A proline set within a helix, with leucines close by and polar side chains around them, marks the site considered here on a bacterial antibiotic biosynthesis monooxygenase. The binder is an 86-residue minibinder.

Target: MLAVLFEVTVATPHRQRYLDLAALLRPQLDTIPGFISIKRFQSLTDSNRVLSLSWWENEHAISQWRQFEAHRMAQSEGKAQLFDGYRIHICEVVRQHEFQRSTRSEPAS

Starting binder: SRKRRIEERLKEFKKSLMRKYPSVKRVEYRVEGNNIYIRVAARDGSVKLRDILLELFNHLHEVINGIKDVEAKKKGYTWNIRIELQ

Predicted structure:
């Protein structure tokens, strides 16, 4: 199982446009065999920095997505202006631990 | 109104998609509340979901502000797409 850390810097006028594009393309992503899941996080200290964390079974699945991303960027004259920069890491899981609280007691008020 | 602006962009989306992809034989759309429904029927599989979604984005991005959910389902060579707005 592989994680992809896709970190982008998006200019403020284009942040919602990037998020809307990502949401619109989600059904295509779901068609890729070996794709597991994706979530996006905004930096708490820089609203123009977004992390896309995705989980994949193998590198072949990731390569299909990377080809799609390159094609998307090449075909949009406006899409090349969405990013001020990006960085990608493809990672193997070395160790995993997890905690989830099933129910939280509500504070007295 | 947002509905009218979206419908105007979908009219242009239809024209553009059908011109770019001759296999597309019919495009239907409607806006109901916060949902946009699009159906793209084609004669074969030469038009891909990615092509349809990118064309939708190119026409809609200036008139929408926040997408909550997107679903796409294929039956034969017909794509049924629902975009839920925030």
């Amino acid at each position: 199982m592989l994680a992809v850390l896709f970190e982008v810097t998006v200019a403020t006028p284009h942040r919602q446009r990037y998020l809307d594009l990502a949401a619109l393309l989600r059904p295509q992503l779901d068609t890729i065999p070996g794709f597991i899941s994706i979530k996006r996080f905004q930096s708490l200290t820089d609203s123009n920095r977004v992390l896309s964390l995705s989980w994949w079974e193998n590198e072949h699945a990731i390569s299909q997505w990377r080809q799609f991303e390159a094609h998307r960027m090449a075909q949009s004259e406006g899409k090349a202006q969405l990013f001020d920069g990006y960085r990608i890491h493809i990672c193997e899981v070395v160790r995993q631990h997890e905690f989830q609280r099933s129910t939280r007691s509500e504070p007295a008020s | 109104s947002r509905k009218r602006r979206i419908e105007e962009r979908l009219k242009e989306f239809k024209k553009s998609l059908m011109r770019k992809y001759p296999s597309v034989k019919r495009v239907e759309y409607r806006v109901e509340g916060n949902n946009i429904y699009i159906r793209v029927a084609a004669r074969d599989g030469s038009v891909k979901l990615r092509d349809i979604l990118l064309e939708l984005f190119n026409h809609l991005h200036e008139v929408i502000n926040g997408i909550k959910d997107v679903e796409a389902k294929k039956k034969g060579y017909t794509w049924n797409i629902r975009i839920e707005l925030q």

All structures and binding outcomes here are predictions, with no experiment behind them. Each step changes binder residues in the baseline, the best design so far, and the partners named for them belong to the target.

## Step 1: R50N/I67S

R50, on the binder's second helix, lies against Q28 and F68, while loop residue I67 covers D20 and A23. Their backbones hydrogen-bond to Q28 and D20, respectively. Predicted binding is sharply reduced. The model cannot place the variant reliably, perhaps because both replacements offer less surface to bury.

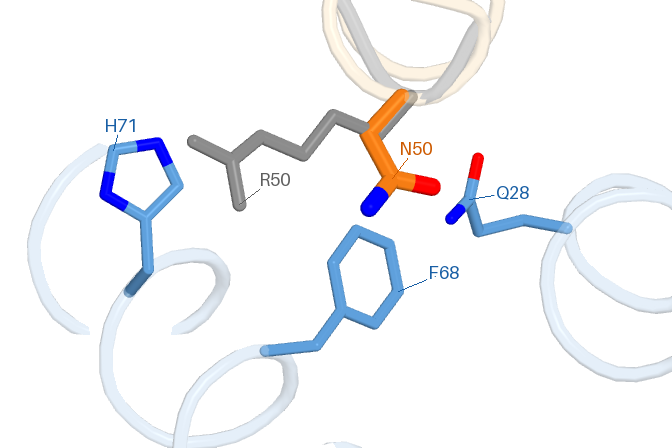
R50N overlaid on the baseline pose near target Q28, F68 and H71, with the old side chain gray, the new one orange and target residues blue. Only one of the repeated predictions is pictured each time, with dashes for its possible hydrogen bonds; only those that persist from model to model count as bonds in the text.

## Step 2: I64L/E71F

Loop residue I64 grazes D20, and strand residue E71 grazes P27. Predicted binding is essentially unchanged, so the baseline stays. Binder V70 gains contact with A23, but both new side chains remain peripheral, which probably limits their influence.

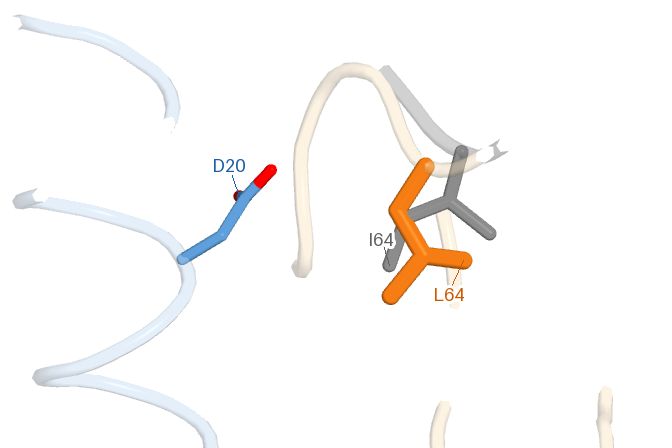
I64L beside target D20.

## Step 3: L56A/H61N

On the helix, L56 brushes L24 and H61 rests against R17. The variant is predicted to bind worse. A56 has no lasting partner and N61 hardly reaches R17. Binder L54 picks up target H71, apparently too little to offset the shorter side chains.

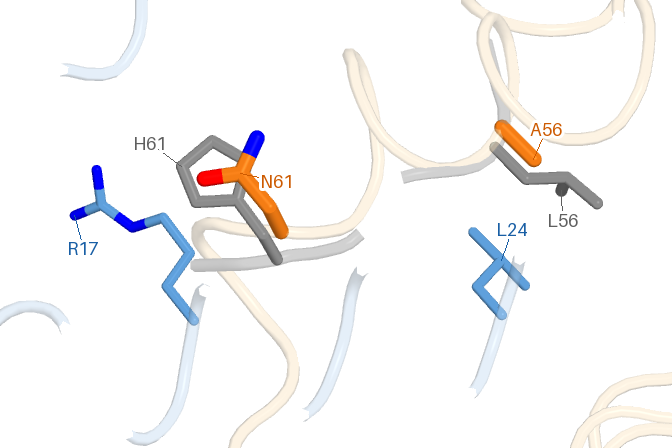
H61N and L56A with target R17 and L24.

## Step 4: L56V/G66M

L56 is marginal to L24, and the backbone of G66 hydrogen-bonds to D20. By the model, this pair is far less likely to bind. No dependable pose emerges; valine suits helices poorly and methionine may strain the loop, but neither explanation is tested alone.

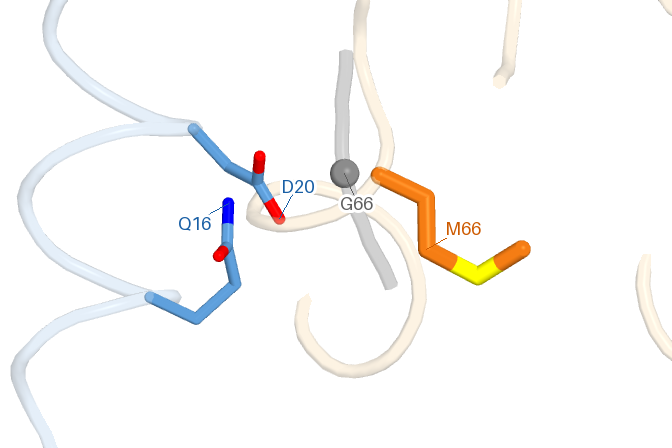
G66M overlaid on the baseline pose near target Q16 and D20.

## Step 5: L54A/A72L

Helix residue L54 contacts L25, and strand residue A72 contacts P27. Predicted binding is reduced. A54 now meets target R72, and L72 keeps P27. Binder L49 loses P27 and R50 loses Q28, hydrogen bond included, suggesting that the helix has shifted.

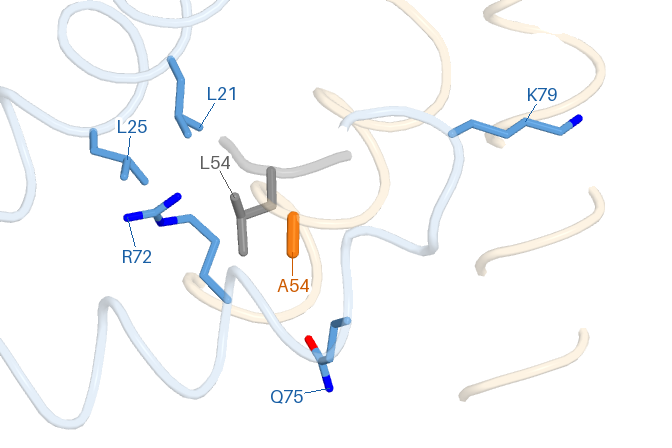
L54A among target L21, L25, R72, Q75 and K79.

## Step 6: L49I/L53D

L49 sits against P27 and Q28, and L53 against L24 and L25. The model predicts much worse binding and finds no trustworthy pose. Burying a charged aspartate against leucines is a plausible cause, though isoleucine may contribute.

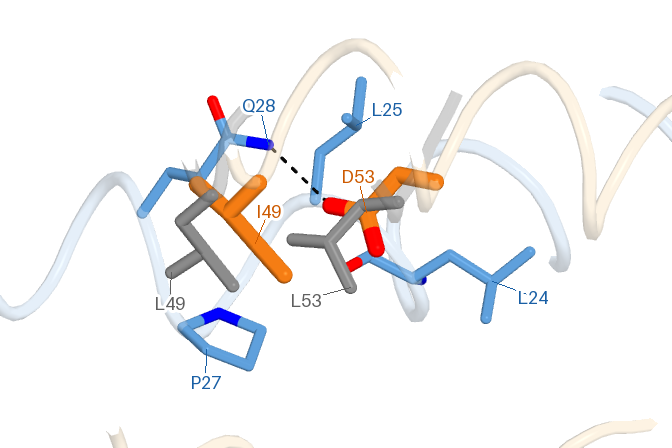
L53D and L49I with target L24, L25, P27 and Q28.

## Step 7: L49M/E71S

L49 contacts P27 and Q28, while E71 only skims P27. Predicted binding is improved, and both changes enter the baseline. M49 keeps the same partners, S71 stays peripheral, and binder V70 adds A23. Flexible methionine may fit better, but these similar contacts do not explain the gain.

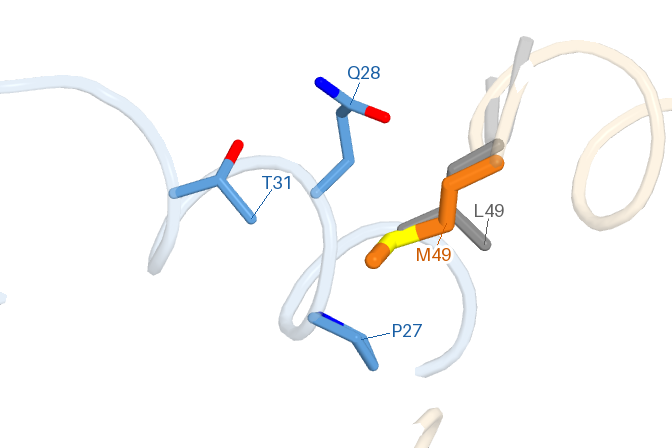
L49M near target P27, Q28 and T31.

## Step 8: R50K/I67R

R50 engages Q28 and F68, and I67 engages D20 and A23. This variant is predicted to bind far worse, and its placement is uncertain. Keeping a positive charge at 50 is not enough here, and arginine at 67, although near acidic D20, may be a poor cover for A23.

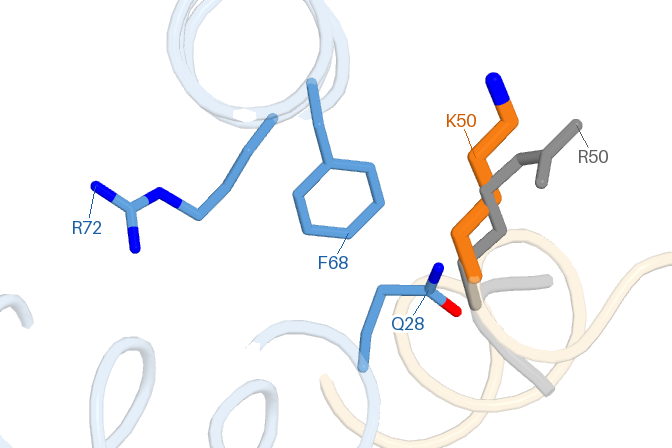
R50K near target Q28, F68 and R72.

## Step 9: M49T/R50S

M49 lies over P27 and Q28, next to R50 on Q28 and F68. Predicted binding falls. T49 only brushes Q28. S50 retains both partners and hydrogen-bonds to target R72, but the backbone bond to Q28 disappears. These small side chains probably leave the surface underfilled.

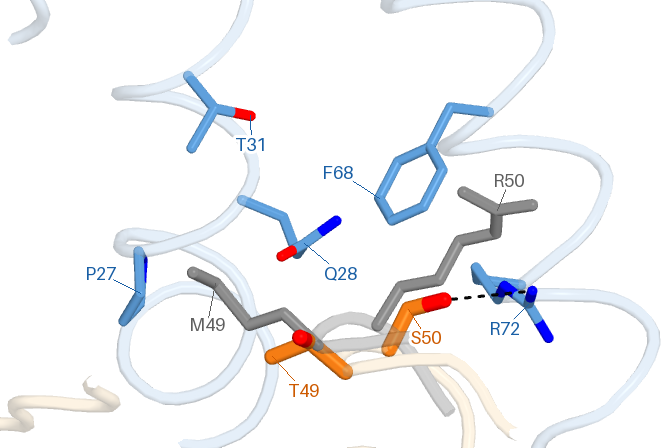
R50S and M49T with target P27, Q28, T31, F68 and R72.

## Step 10: R50F/N65S

R50 contacts Q28 and F68, while loop residue N65 is at the fringe of Q16 and D20. The pair is more likely to bind, by the model, and becomes the baseline. F50 preserves arginine's contacts and backbone bond while adding target L25, H71 and R72. S65 remains marginal, so the aromatic ring is the likelier contributor, although it is not tested alone.

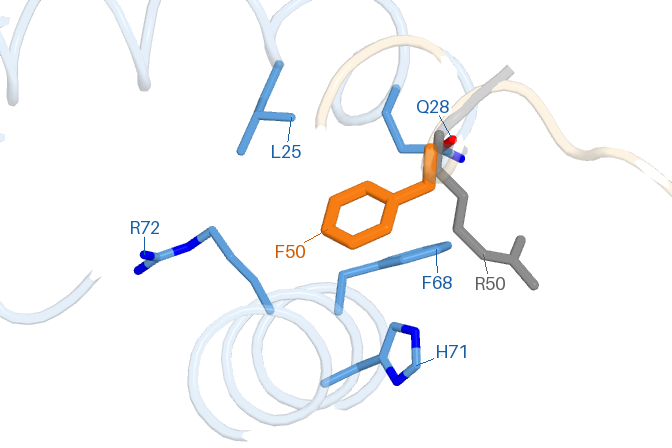
R50F among target L25, Q28, F68, H71 and R72.

## Step 11: F57N/G66H

F57 lies against L21 and L24, and G66 offers a backbone hydrogen bond to D20. Predicted binding improves, and both changes are carried forward. N57 still contacts those leucines. H66 keeps the D20 bond while resting against Q16 and hydrogen-bonding to it. That added polar contact may explain the gain, but the two changes cannot be separated.

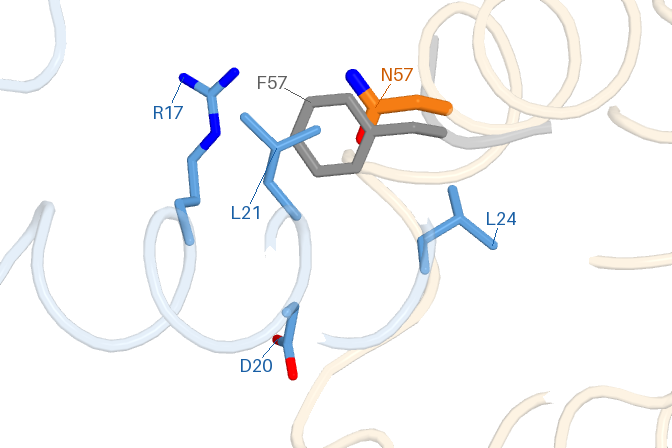
F57N near target R17, D20, L21 and L24.

## Step 12: M49L/F50P

M49 covers P27 and Q28, and F50 spans target L25, Q28, F68, H71 and R72. Predicted binding drops steeply. L49 keeps only P27; P50 keeps only Q28 and F68, without the backbone bond. Binder L54 regains L25. Since the starting design accommodates L49, suspicion falls on the short, rigid proline.

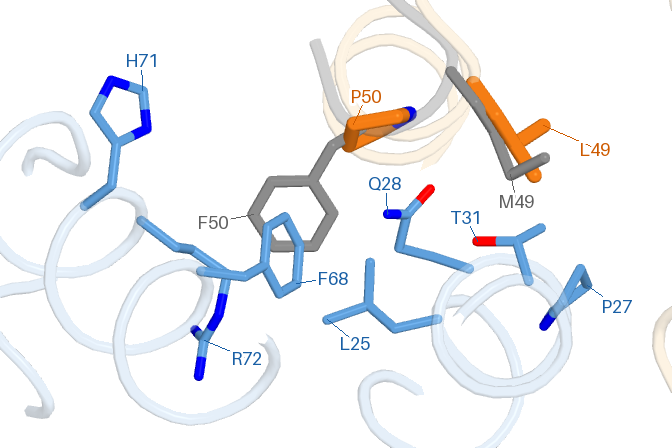
F50P and M49L with target L25, P27, Q28, T31, F68, H71 and R72.

## Step 13: M49W/F50L

Again, M49 starts on P27 and Q28, and F50 in the patch around F68. The variant is far less likely to bind, by the model. W49 makes only glancing contacts, and L50 holds just F68 and H71. Binder L53 and I67 gain L24, while L54 loses target R72. Moving the aromatic bulk to 49 seems to unsettle the fit.

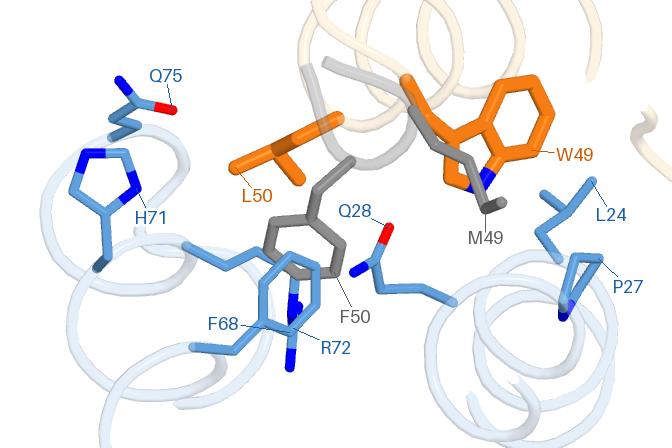
F50L and M49W with target L24, P27, Q28, F68, H71, R72 and Q75.

## Step 14: I67Y/V70W

I67 contacts D20 and A23, and strand residue V70 covers A23, L24 and P27. Predicted binding is greatly reduced, with no reliable pose. Large rings may be too bulky where the binder lies close to the target helix.

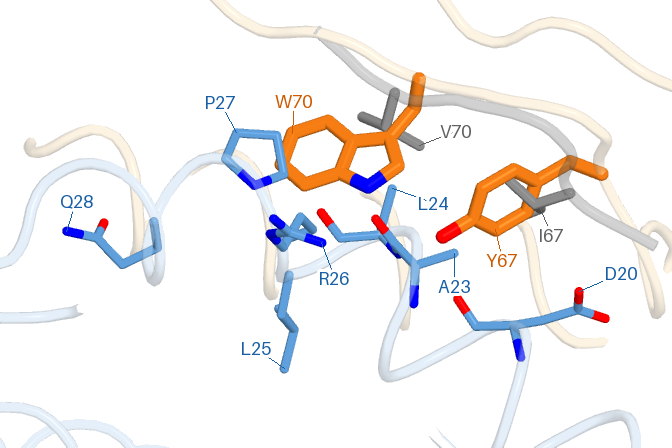
V70W and I67Y overlaid on the baseline pose near target D20, A23, L24, L25, R26, P27 and Q28.

## Step 15: L54R/H61Y

In this baseline, L54 rests on target R72 and H61 hardly reaches R17. The pair is predicted to bind worse. R54 meets Q75 instead and Y61 settles against R17, but binder F50 loses its packing with Q28. Repulsion between R54 and target R72 may play a part.

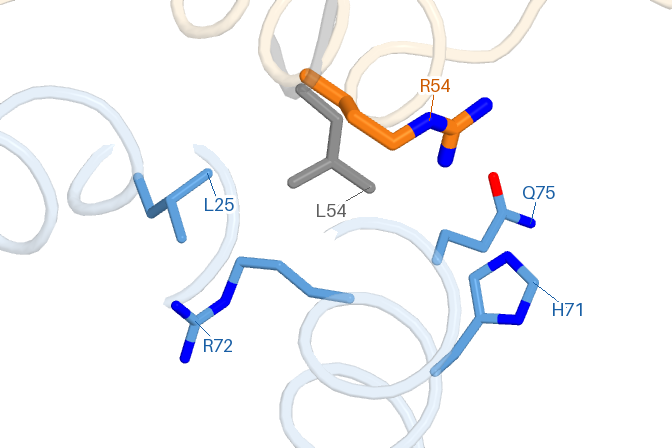
L54R near target L25, H71, R72 and Q75.

## Step 16: M49K/H66G

M49 contacts P27 and Q28, while H66 bonds to Q16 and D20. Predicted binding is reduced. K49 keeps its partners and adds a hydrogen bond to the P27 backbone, and binder L54 gains L25. G66 retains the D20 bond but loses Q16, which supports a role for histidine without isolating it.

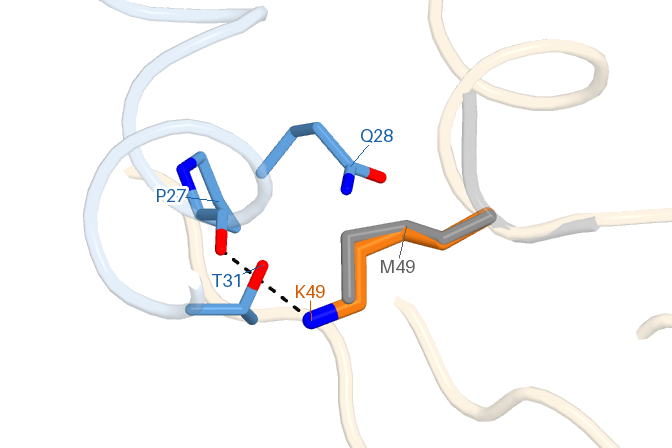
M49K near target P27, Q28 and T31.

## Step 17: L53I/I83M

L53 lies against L25, and strand residue I83 against L24. The model predicts far worse binding. I53 switches to L24, where M83 also sits. Both remain hydrophobic, so shape may matter, though the contacts hardly account for so large a loss.

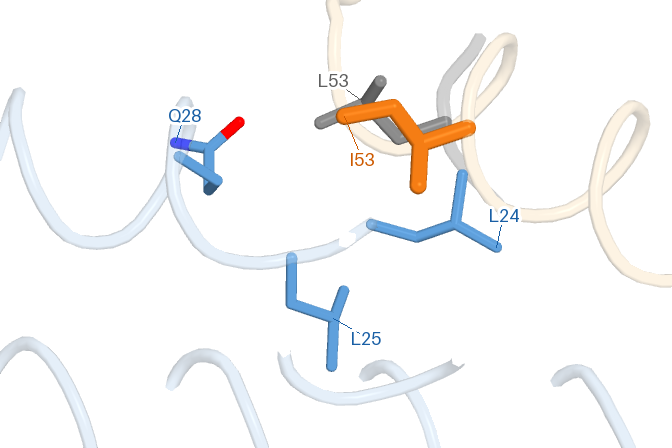
L53I with target L24, L25 and Q28.

## What the target wants

The best design comes from step 11. It carries L49M/R50F/F57N/N65S/G66H/E71S and is predicted to bind far better than the start, with a confidently modelled interface.

Final binder: SRKRRIEERLKEFKKSLMRKYPSVKRVEYRVEGNNIYIRVAARDGSVKMFDILLELNNHLHEVISHIKDVSAKKKGYTWNIRIELQ

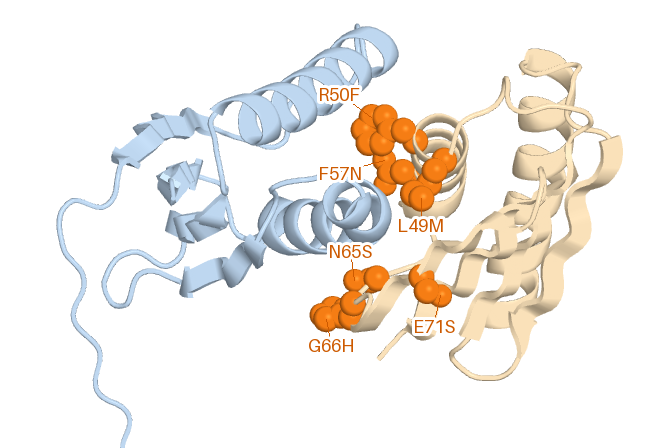
The final complex, with the target pale blue, the binder pale orange and side chains that differ from the start as orange spheres.

The predictions favor phenylalanine at binder position 50, reaching target L25, F68, H71 and R72 while its backbone bonds to Q28. Beside it, they favor methionine at 49 over P27 and Q28. Binder L53, I67, V70, A72 and I83 supply compact aliphatic cover for the target helix from D20 to P27. L54 rests on target R72, and asparagine is accommodated at 57 against L21 and L24.

Around this core, the favored design makes hydrogen bonds from binder H66 to Q16, from the backbone at 66 and 67 to D20, from D51 to target H71, and from N58 to K79.

Because every step pairs two changes, the cautions are provisional. The predictions argue against smaller residues or lysine at 50, aspartate or isoleucine at 53, alanine or arginine at 54, and polar residues at 67 or large rings at 67 and 70. An extra hydrogen bond does not guarantee better predicted binding when packing is lost elsewhere.